User: What surface does my binder cover on its target, an ATP-cone domain-containing protein from Candidatus Woesebacteria?

Target: MTLAVLKRDGTTEDWDSEKVRRSIVSSGGTTEEGESITKLIEVWAHRFAENDVVKSVDVKAKVIELMKAVNSAFTTAYEEYQKVR

Starting 67-residue minibinder: ESVLLRIAKSLIEKFKKSSSKKAKEAVKILKKIAEEIEKKGDNLDEKTFEDIADKLAIVLDLIAASQ

Here is the predicted structure of the unmutated complex.
């Protein structure tokens, strides 16, 4: 996988679907929500990426958008989780 | 119900009354996605899941562009 994530501090890291899945489940998503939404986010990120780079803020916003559709309480826990990362 | 169907239904409800051209197009695609998932049942095979995920990714871009 050649996709990379541009973080707010200007550094990049390789795309890691397991980080996305873990952040969803740790923030209160179900196992199925974590797995399904991670697959959708990966597909979306490949389409949205510019020169194989996607911004971490855009990934986080998209995770929140999708999780709000299935779990109204998710956003607060996810935002606290992202502060630690 | 599958997570993708739940997402599709939620987005349809959120944007069904939008006057934006891009939101209207997104809702049309979402309705086709929901129909396809309901026709094929709750146990989507991997290829069908990925095809629907591709269509949902396009919808997400349309929604972002509508705002």
């Amino acid at each position: 996988m050649t996709l990379a994530v541009l973080k707010r501090d200007g550094t990049t890291e390789d795309w890691d679907s397991e980080k996305v899945r873990r952040s969803i489940v740790s923030s209160g998503g179900t196992t199925e929500e974590g797995e399904s939404i991670t697959k959708l986010i990966e597909v979306w990120a490949h389409r949205f990426a510019e020169n194989d780079v996607v911004k971490s803020v855009d990934v986080k916003a998209k995770v929140i958008e999708l999780m709000k559709a299935v779990n109204s309480a998710f956003t607060t826990a996810y935002e606290e989780y992202q502060k630690v990362r | 119900e599958s997570v993708l169907l739940r997402i599709a239904k939620s987005l349809i409800e959120k944007f069904k009354k939008s006057s934006s051209k891009k939101a209207k197009e997104a809702v049309k695609i979402l309705k086709k996605i929901a129909e396809e998932i309901e026709k094929k049942g709750d146990n989507l095979d991997e290829k069908t899941f990925e095809d629907i995920a591709d269509k949902l990714a396009i919808v997400l871009d349309l929604i972002a562009a509508s705002q």

Advisor: It covers a helical surface where the target's hydrophobic Ile37, Leu40, Val43, Trp44, Leu66 and Val70 lie among charged residues, including Glu32, Glu33, Lys39 and Arg47. The binder meets it with helices 1 and 3. All structures and binding outcomes here come from prediction rather than measurement.

User: Can I order R6H with D61Y without worrying about losing binding?

Advisor: No, predicted binding drops sharply. In helix 1, the binder's Arg6 forms a salt bridge with target Glu33 and a hydrogen bond to the backbone of target Val70, while Asp61 in helix 3 only grazes the target. The variant has no reliable placement. Histidine, shorter and mostly neutral, may not replace those bonds, but either change could be responsible.

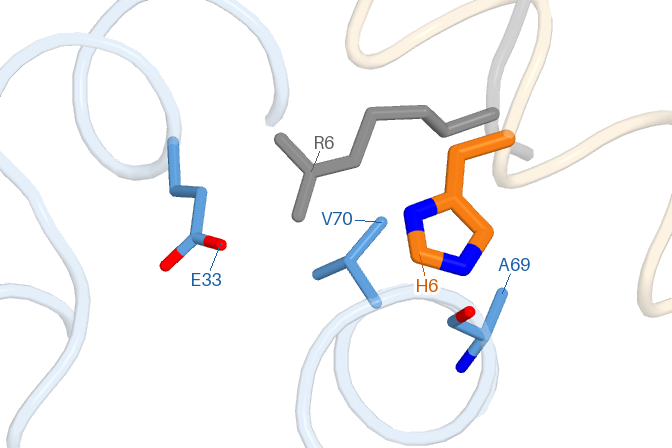
R6H is shown near target Glu33, Ala69 and Val70, with the old side chain gray, the new one orange and target residues blue. The close-ups each come from a single predicted structure, whose polar contacts are dashed; only those that persist from model to model count as bonds in the text.

User: If the starting design acquires I7W and I58W, which way does binding move?

Advisor: Far downward, the prediction says. Binder Ile7 in helix 1 rests against target Ile37 and Leu66, and binder Ile58 in helix 3 against target Arg47. With two tryptophans, no convincing complex emerges. Excess bulk is a plausible cause, though it cannot be pinned on one position.

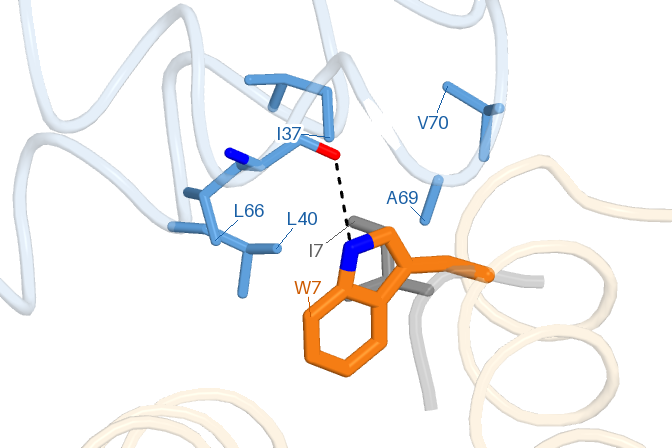
I7W is shown among target Ile37, Leu40, Leu66 and Val70.

User: How do you rate V3K?

Advisor: Very harmful to predicted binding. The binder's Val3, early in helix 1, nestles against target Glu32, Glu33, Ser36 and Ile37. Lysine leaves the binder without a dependable placement despite the nearby glutamates, suggesting that a compact nonpolar fit matters more here than opposite charge.

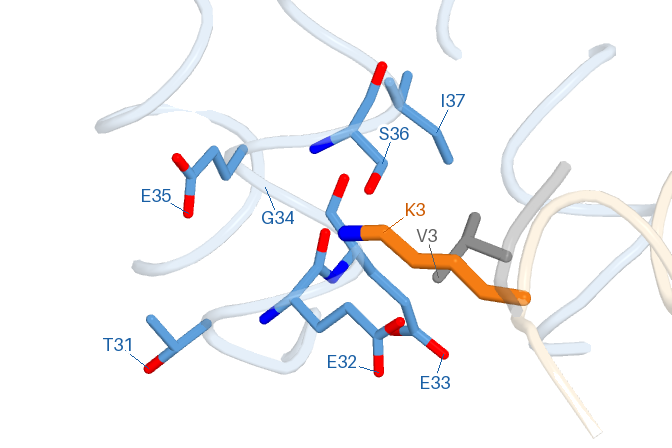
V3K is overlaid on the earlier pose, near target Glu32, Glu33, Ser36 and Ile37.

User: Is I7F with S10M affinity-enhancing, affinity-reducing or affinity-neutral?

Advisor: Strongly affinity-reducing, as modelled. Binder Ile7 contacts target Ile37 and Leu66, and Ser10, a helical turn along, hydrogen-bonds to the backbone of target Ala69. The variant's position is unresolved. Phenylalanine may crowd the site, and methionine has no hydroxyl for that bond, but their effects cannot be separated.

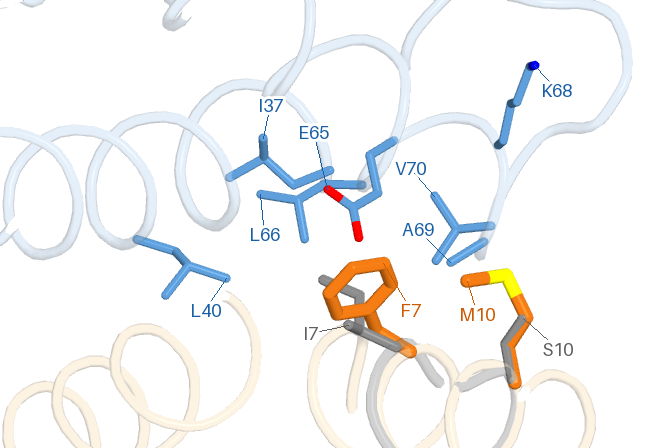
I7F and S10M are overlaid on the earlier pose, near target Ile37, Leu66 and Ala69.

User: Can I safely order S10L with L60H?

Advisor: No, binding is expected to fall steeply. The binder's Leu60 in helix 3 lies against target Trp44, Lys62 and Leu66, and polar histidine may suit that largely greasy patch poorly. The binder also gives up its Ser10 hydroxyl, and there is no trustworthy complex to show which matters more.

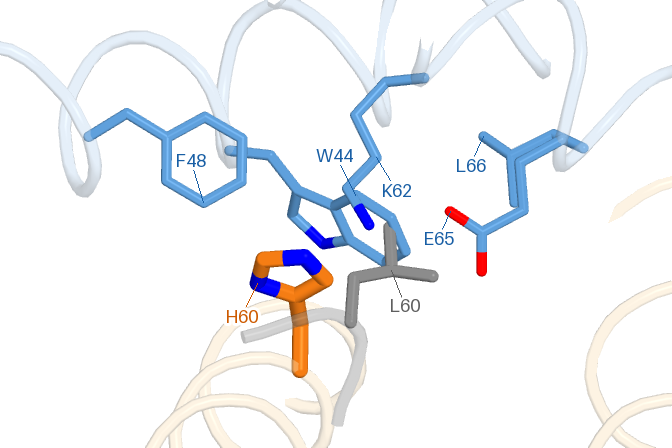
L60H is shown beside target Trp44, Lys62 and Leu66.

User: Suppose the starting design acquires D54E. Where does binding go?

Advisor: Upward, according to the prediction. Binder Asp54 in helix 3 only brushes target Val43 and Arg47. Glutamate settles against Val43 and forms a salt bridge with Arg47, probably because its extra methylene carries the same charge farther. This variant becomes the best design so far.

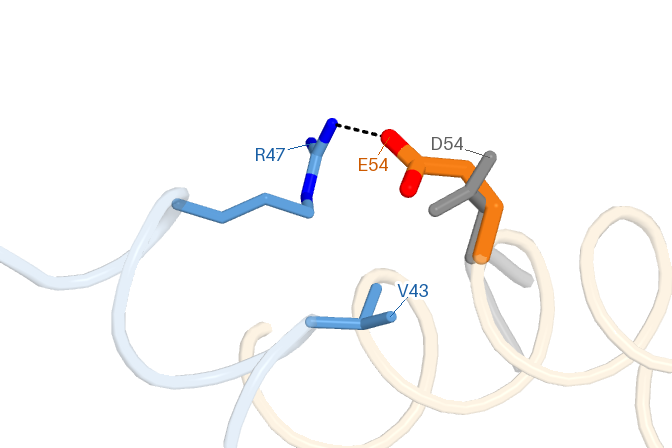
D54E is shown beside target Val43 and Arg47.

User: Rate F49I with E54T as a modification to that design.

Advisor: Most likely neutral for predicted binding. In helix 3, binder Phe49 leans on target Ser36 and Lys39, whereas isoleucine makes no lasting contact. Threonine loses the bridge to target Arg47. New contacts may compensate: binder Glu50 pairs with target Lys39, binder Leu4 meets target Ser36, and the binder's Val3 backbone hydrogen-bonds to target Glu32. Neither change is kept.

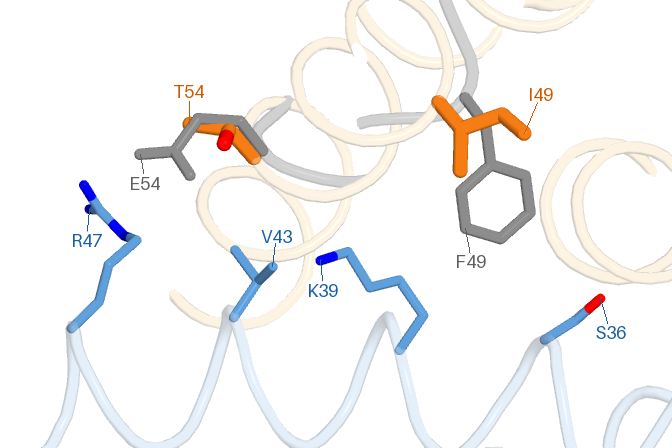
E54T and F49I are shown with target Ser36, Lys39, Val43 and Arg47.

User: Which affinity category fits K28R?

Advisor: Affinity-neutral, by prediction. Binder position 28 lies in helix 2, where neither lysine nor arginine keeps contact with the target. Exchanging positive side chains there would be expected to matter little, and the change is not carried forward.

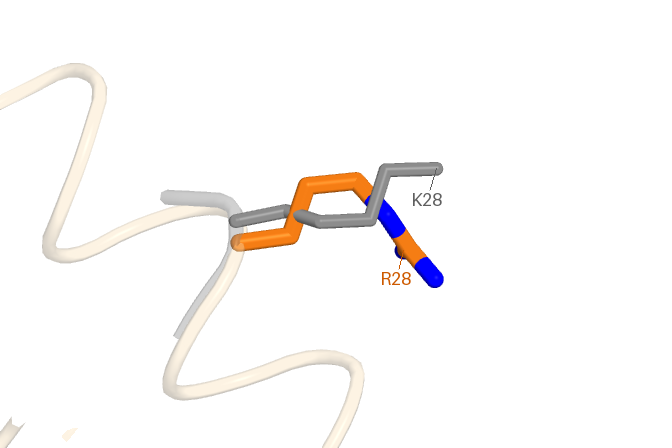
K28R is shown with no target residue close enough to draw.

User: Can I order S2Y with L4F without losing binding?

Advisor: Yes, binding is predicted to improve. Binder Leu4 in helix 1 scarcely reaches target Leu40, while phenylalanine presses against both Ser36 and Leu40. In the binder's opening loop, Ser2 skims target Glu32 and tyrosine has no persistent partner. That points toward the added nonpolar surface of Phe4, although no variant isolates it.

Elsewhere, binder Glu50 gains a salt bridge with target Lys39 and binder Leu60 reaches target Leu40, while target Arg47 loses its bridge to binder Glu54 and its packing with binder Ile58. Both changes join D54E in the best design so far.

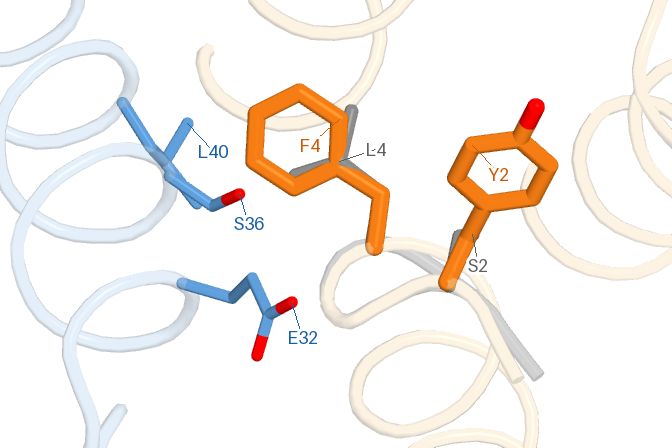
L4F and S2Y are shown with target Glu32, Ser36 and Leu40.

User: If that design takes on R6K and S10F, which way does binding move?

Advisor: Probably nowhere; the prediction stays flat. Binder Lys6 still touches target Val70 but lacks arginine's hydrogen bond to it and the bridge to target Glu33. Binder Phe10 rests on target Ala69 without serine's hydrogen bond, and binder Ala53 gains contact with target Lys39. Those polar bonds therefore seem dispensable in this combination. Neither change is adopted.

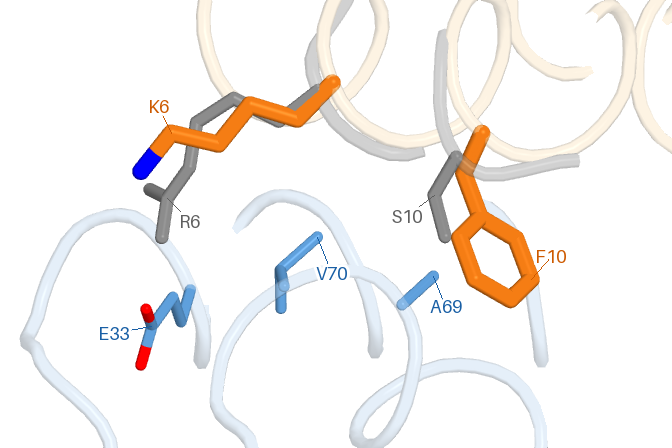
R6K and S10F are shown beside target Glu33, Ala69 and Val70.

User: What rating does R6I with A53G get?

Advisor: Severely harmful, as computed. Isoleucine cannot reproduce the salt bridge from binder Arg6 to target Glu33. Binder Ala53 only lightly touches target Lys39, Leu40 and Val43, but flexible glycine could destabilize helix 3. With no credible bound arrangement for the variant, both explanations remain inferences.

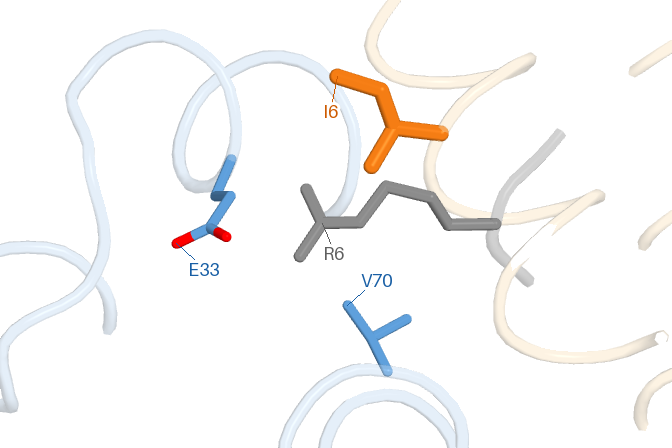
R6I is shown near target Glu33 and Val70.

User: Categorise R6Y with S10L for affinity.

Advisor: Affinity-reducing, by a large predicted margin. Binder Tyr6 and Leu10 still lie against target Val70 and Ala69, respectively, but the hydrogen bonds and the bridge to target Glu33 disappear. Binder Glu1 also comes near the like-charged target Glu32. Since R6K with S10F tolerates losing the same bonds, that repulsion or the missing positive charge may be the difference.

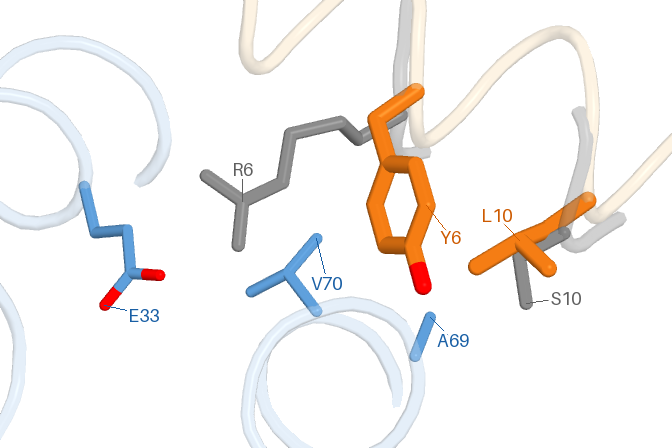
R6Y and S10L are shown with target Glu33, Ala69 and Val70.

User: Can I order I58V without putting binding at risk?

Advisor: Yes, modelled binding holds steady. In the best design so far, binder Ile58 makes only glancing contact with target Arg47, and valine does the same. Trimming one carbon apparently costs little at this edge. Isoleucine stays.

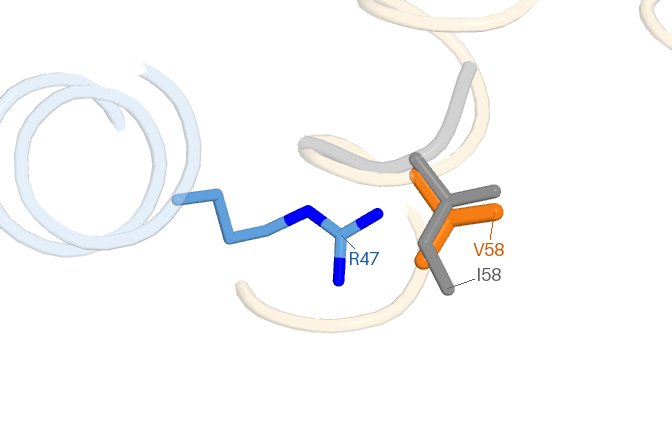
I58V is shown next to target Arg47.

User: Which direction would binding take with L56K?

Advisor: Steeply downward, by prediction. The binder's Leu56 in helix 3 sits against target Leu40, and with lysine no well-defined complex appears. The likely cause is placing a charge, which prefers water, into a contact between two hydrophobic side chains.

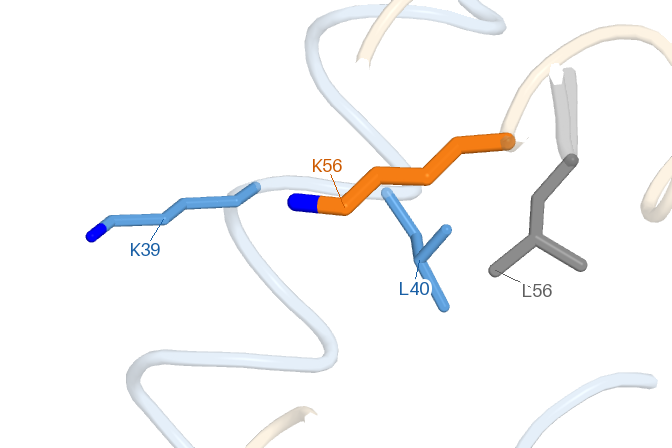
L56K is shown beside target Lys39 and Leu40.

User: Rate I7A together with L56M.

Advisor: Markedly harmful to expected binding. Binder Ile7 contacts target Ile37, whereas alanine merely skims target Ala69 and Val70. Binder Met56 still meets target Leu40, but other helix 3 contacts shift: binder Phe49 leaves target Ser36, and binder Leu60 trades target Leu40 for Lys62. Alanine may leave a hydrophobic gap, though methionine could contribute too.

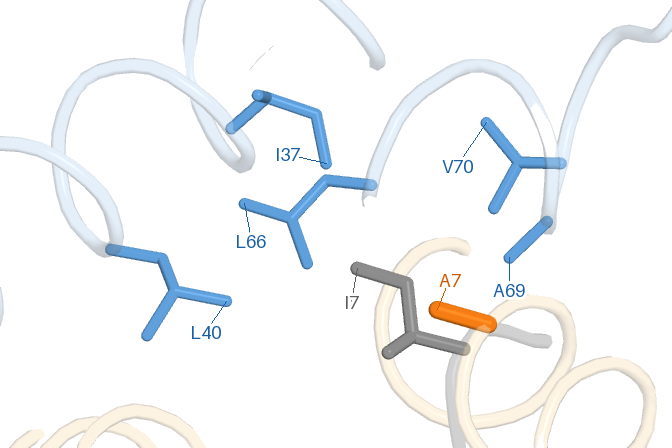
I7A is shown among target Ile37, Leu66, Ala69 and Val70.

User: Does S10T with L60R enhance affinity, reduce it or leave it alone?

Advisor: It greatly reduces predicted affinity. Binder Leu60 now lies against target Leu40, Trp44 and Leu66, an unpromising setting for charged arginine. Threonine keeps a hydroxyl, but its branching might disturb the bond from binder position 10 to target Ala69. The variant cannot be placed reliably, so the blame is uncertain.

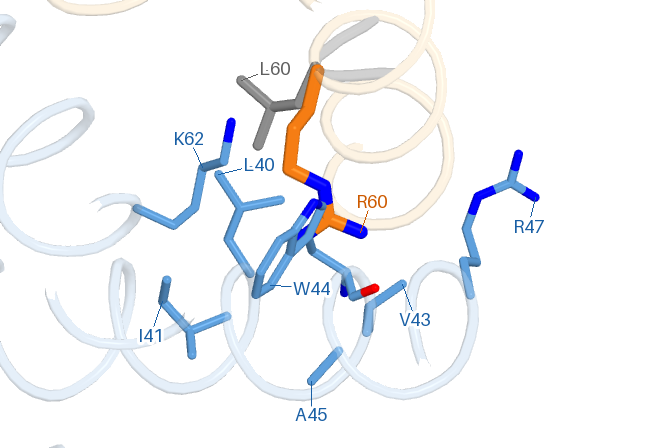
L60R is overlaid on the earlier pose, near target Leu40, Trp44 and Lys62.

User: Can I order I7L with T48D and keep binding?

Advisor: Yes, computed binding improves. Binder Ile7 rests on target Ile37, while leucine engages target Leu66 and Val70, and binder Arg6 stops packing against Val70. Leucine is the same size but branches farther out, which may fit better. Binder position 48 in helix 3 has no stable target contact before or after, though an indirect effect is possible. Both changes enter the best design so far.

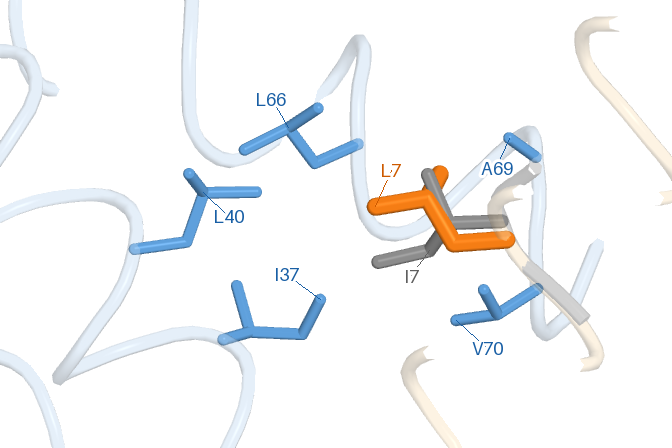
I7L is shown among target Ile37, Leu66 and Val70.

User: If that design acquires R6G and L7F, where does binding head?

Advisor: A long way down, as predicted. Glycine removes the salt bridge from binder Arg6 to target Glu33 and may loosen helix 1. Phenylalanine may be too bulky where binder Leu7 meets target Leu66 and Val70. No dependable complex is found, and neither change is kept.

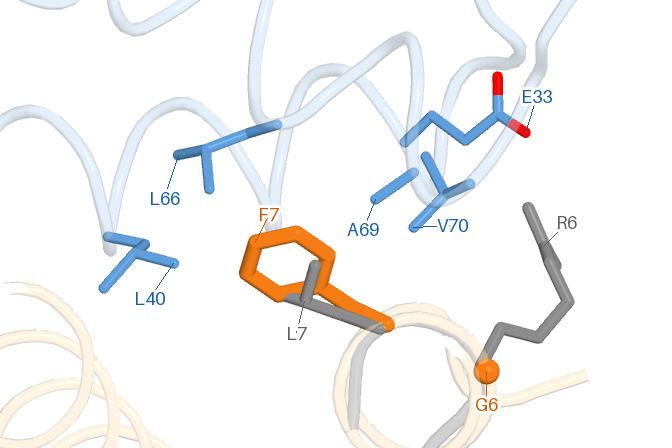
L7F and R6G are overlaid on the earlier pose, near target Glu33, Leu66 and Val70.

User: Which design is best overall?

Advisor: The one carrying S2Y, L4F, I7L, T48D and D54E. Its predicted binding is far better than the starting design's, and its interface is modelled with confidence.

Final sequence: EYVFLRLAKSLIEKFKKSSSKKAKEAVKILKKIAEEIEKKGDNLDEKDFEDIAEKLAIVLDLIAASQ

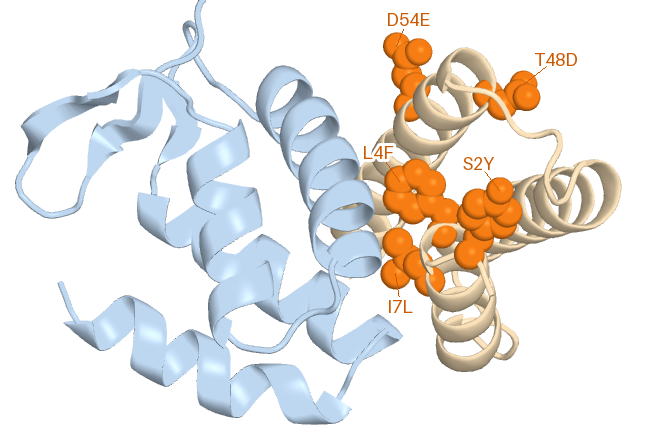
The whole final complex is shown with the target pale blue, the binder pale orange and side chains that differ from the start as orange spheres.

User: What does this target want from a binder?

Advisor: The predictions favor a closely fitted hydrophobic face. On binder helix 1, that means compact Val3 against target Ile37 and its neighbors, aromatic Phe4 over target Ser36 and Leu40, and medium-sized Leu7 against target Leu66 and Val70. On helix 3, nonpolar Leu56, Ala57 and Leu60 cover target Leu40, Val43, Trp44 and Leu66. Binder Phe49 adds packing but appears more replaceable.

Around that face, they favor complementary charges: binder Arg6 with target Glu33, binder Glu50 with target Lys39, and an acidic side chain near target Arg47, whose partner in the final complex is binder Asp61. Binder Ser10 bonds to the backbone of target Ala69, although phenylalanine there is tolerated alongside Lys6.

The clearest thing to avoid is lysine at binder position 3 or 56. Less certainly, because the changes come in pairs, the predictions also disfavor alanine or aromatic rings at 7, histidine or arginine at 60, and giving up the positive charge at 6.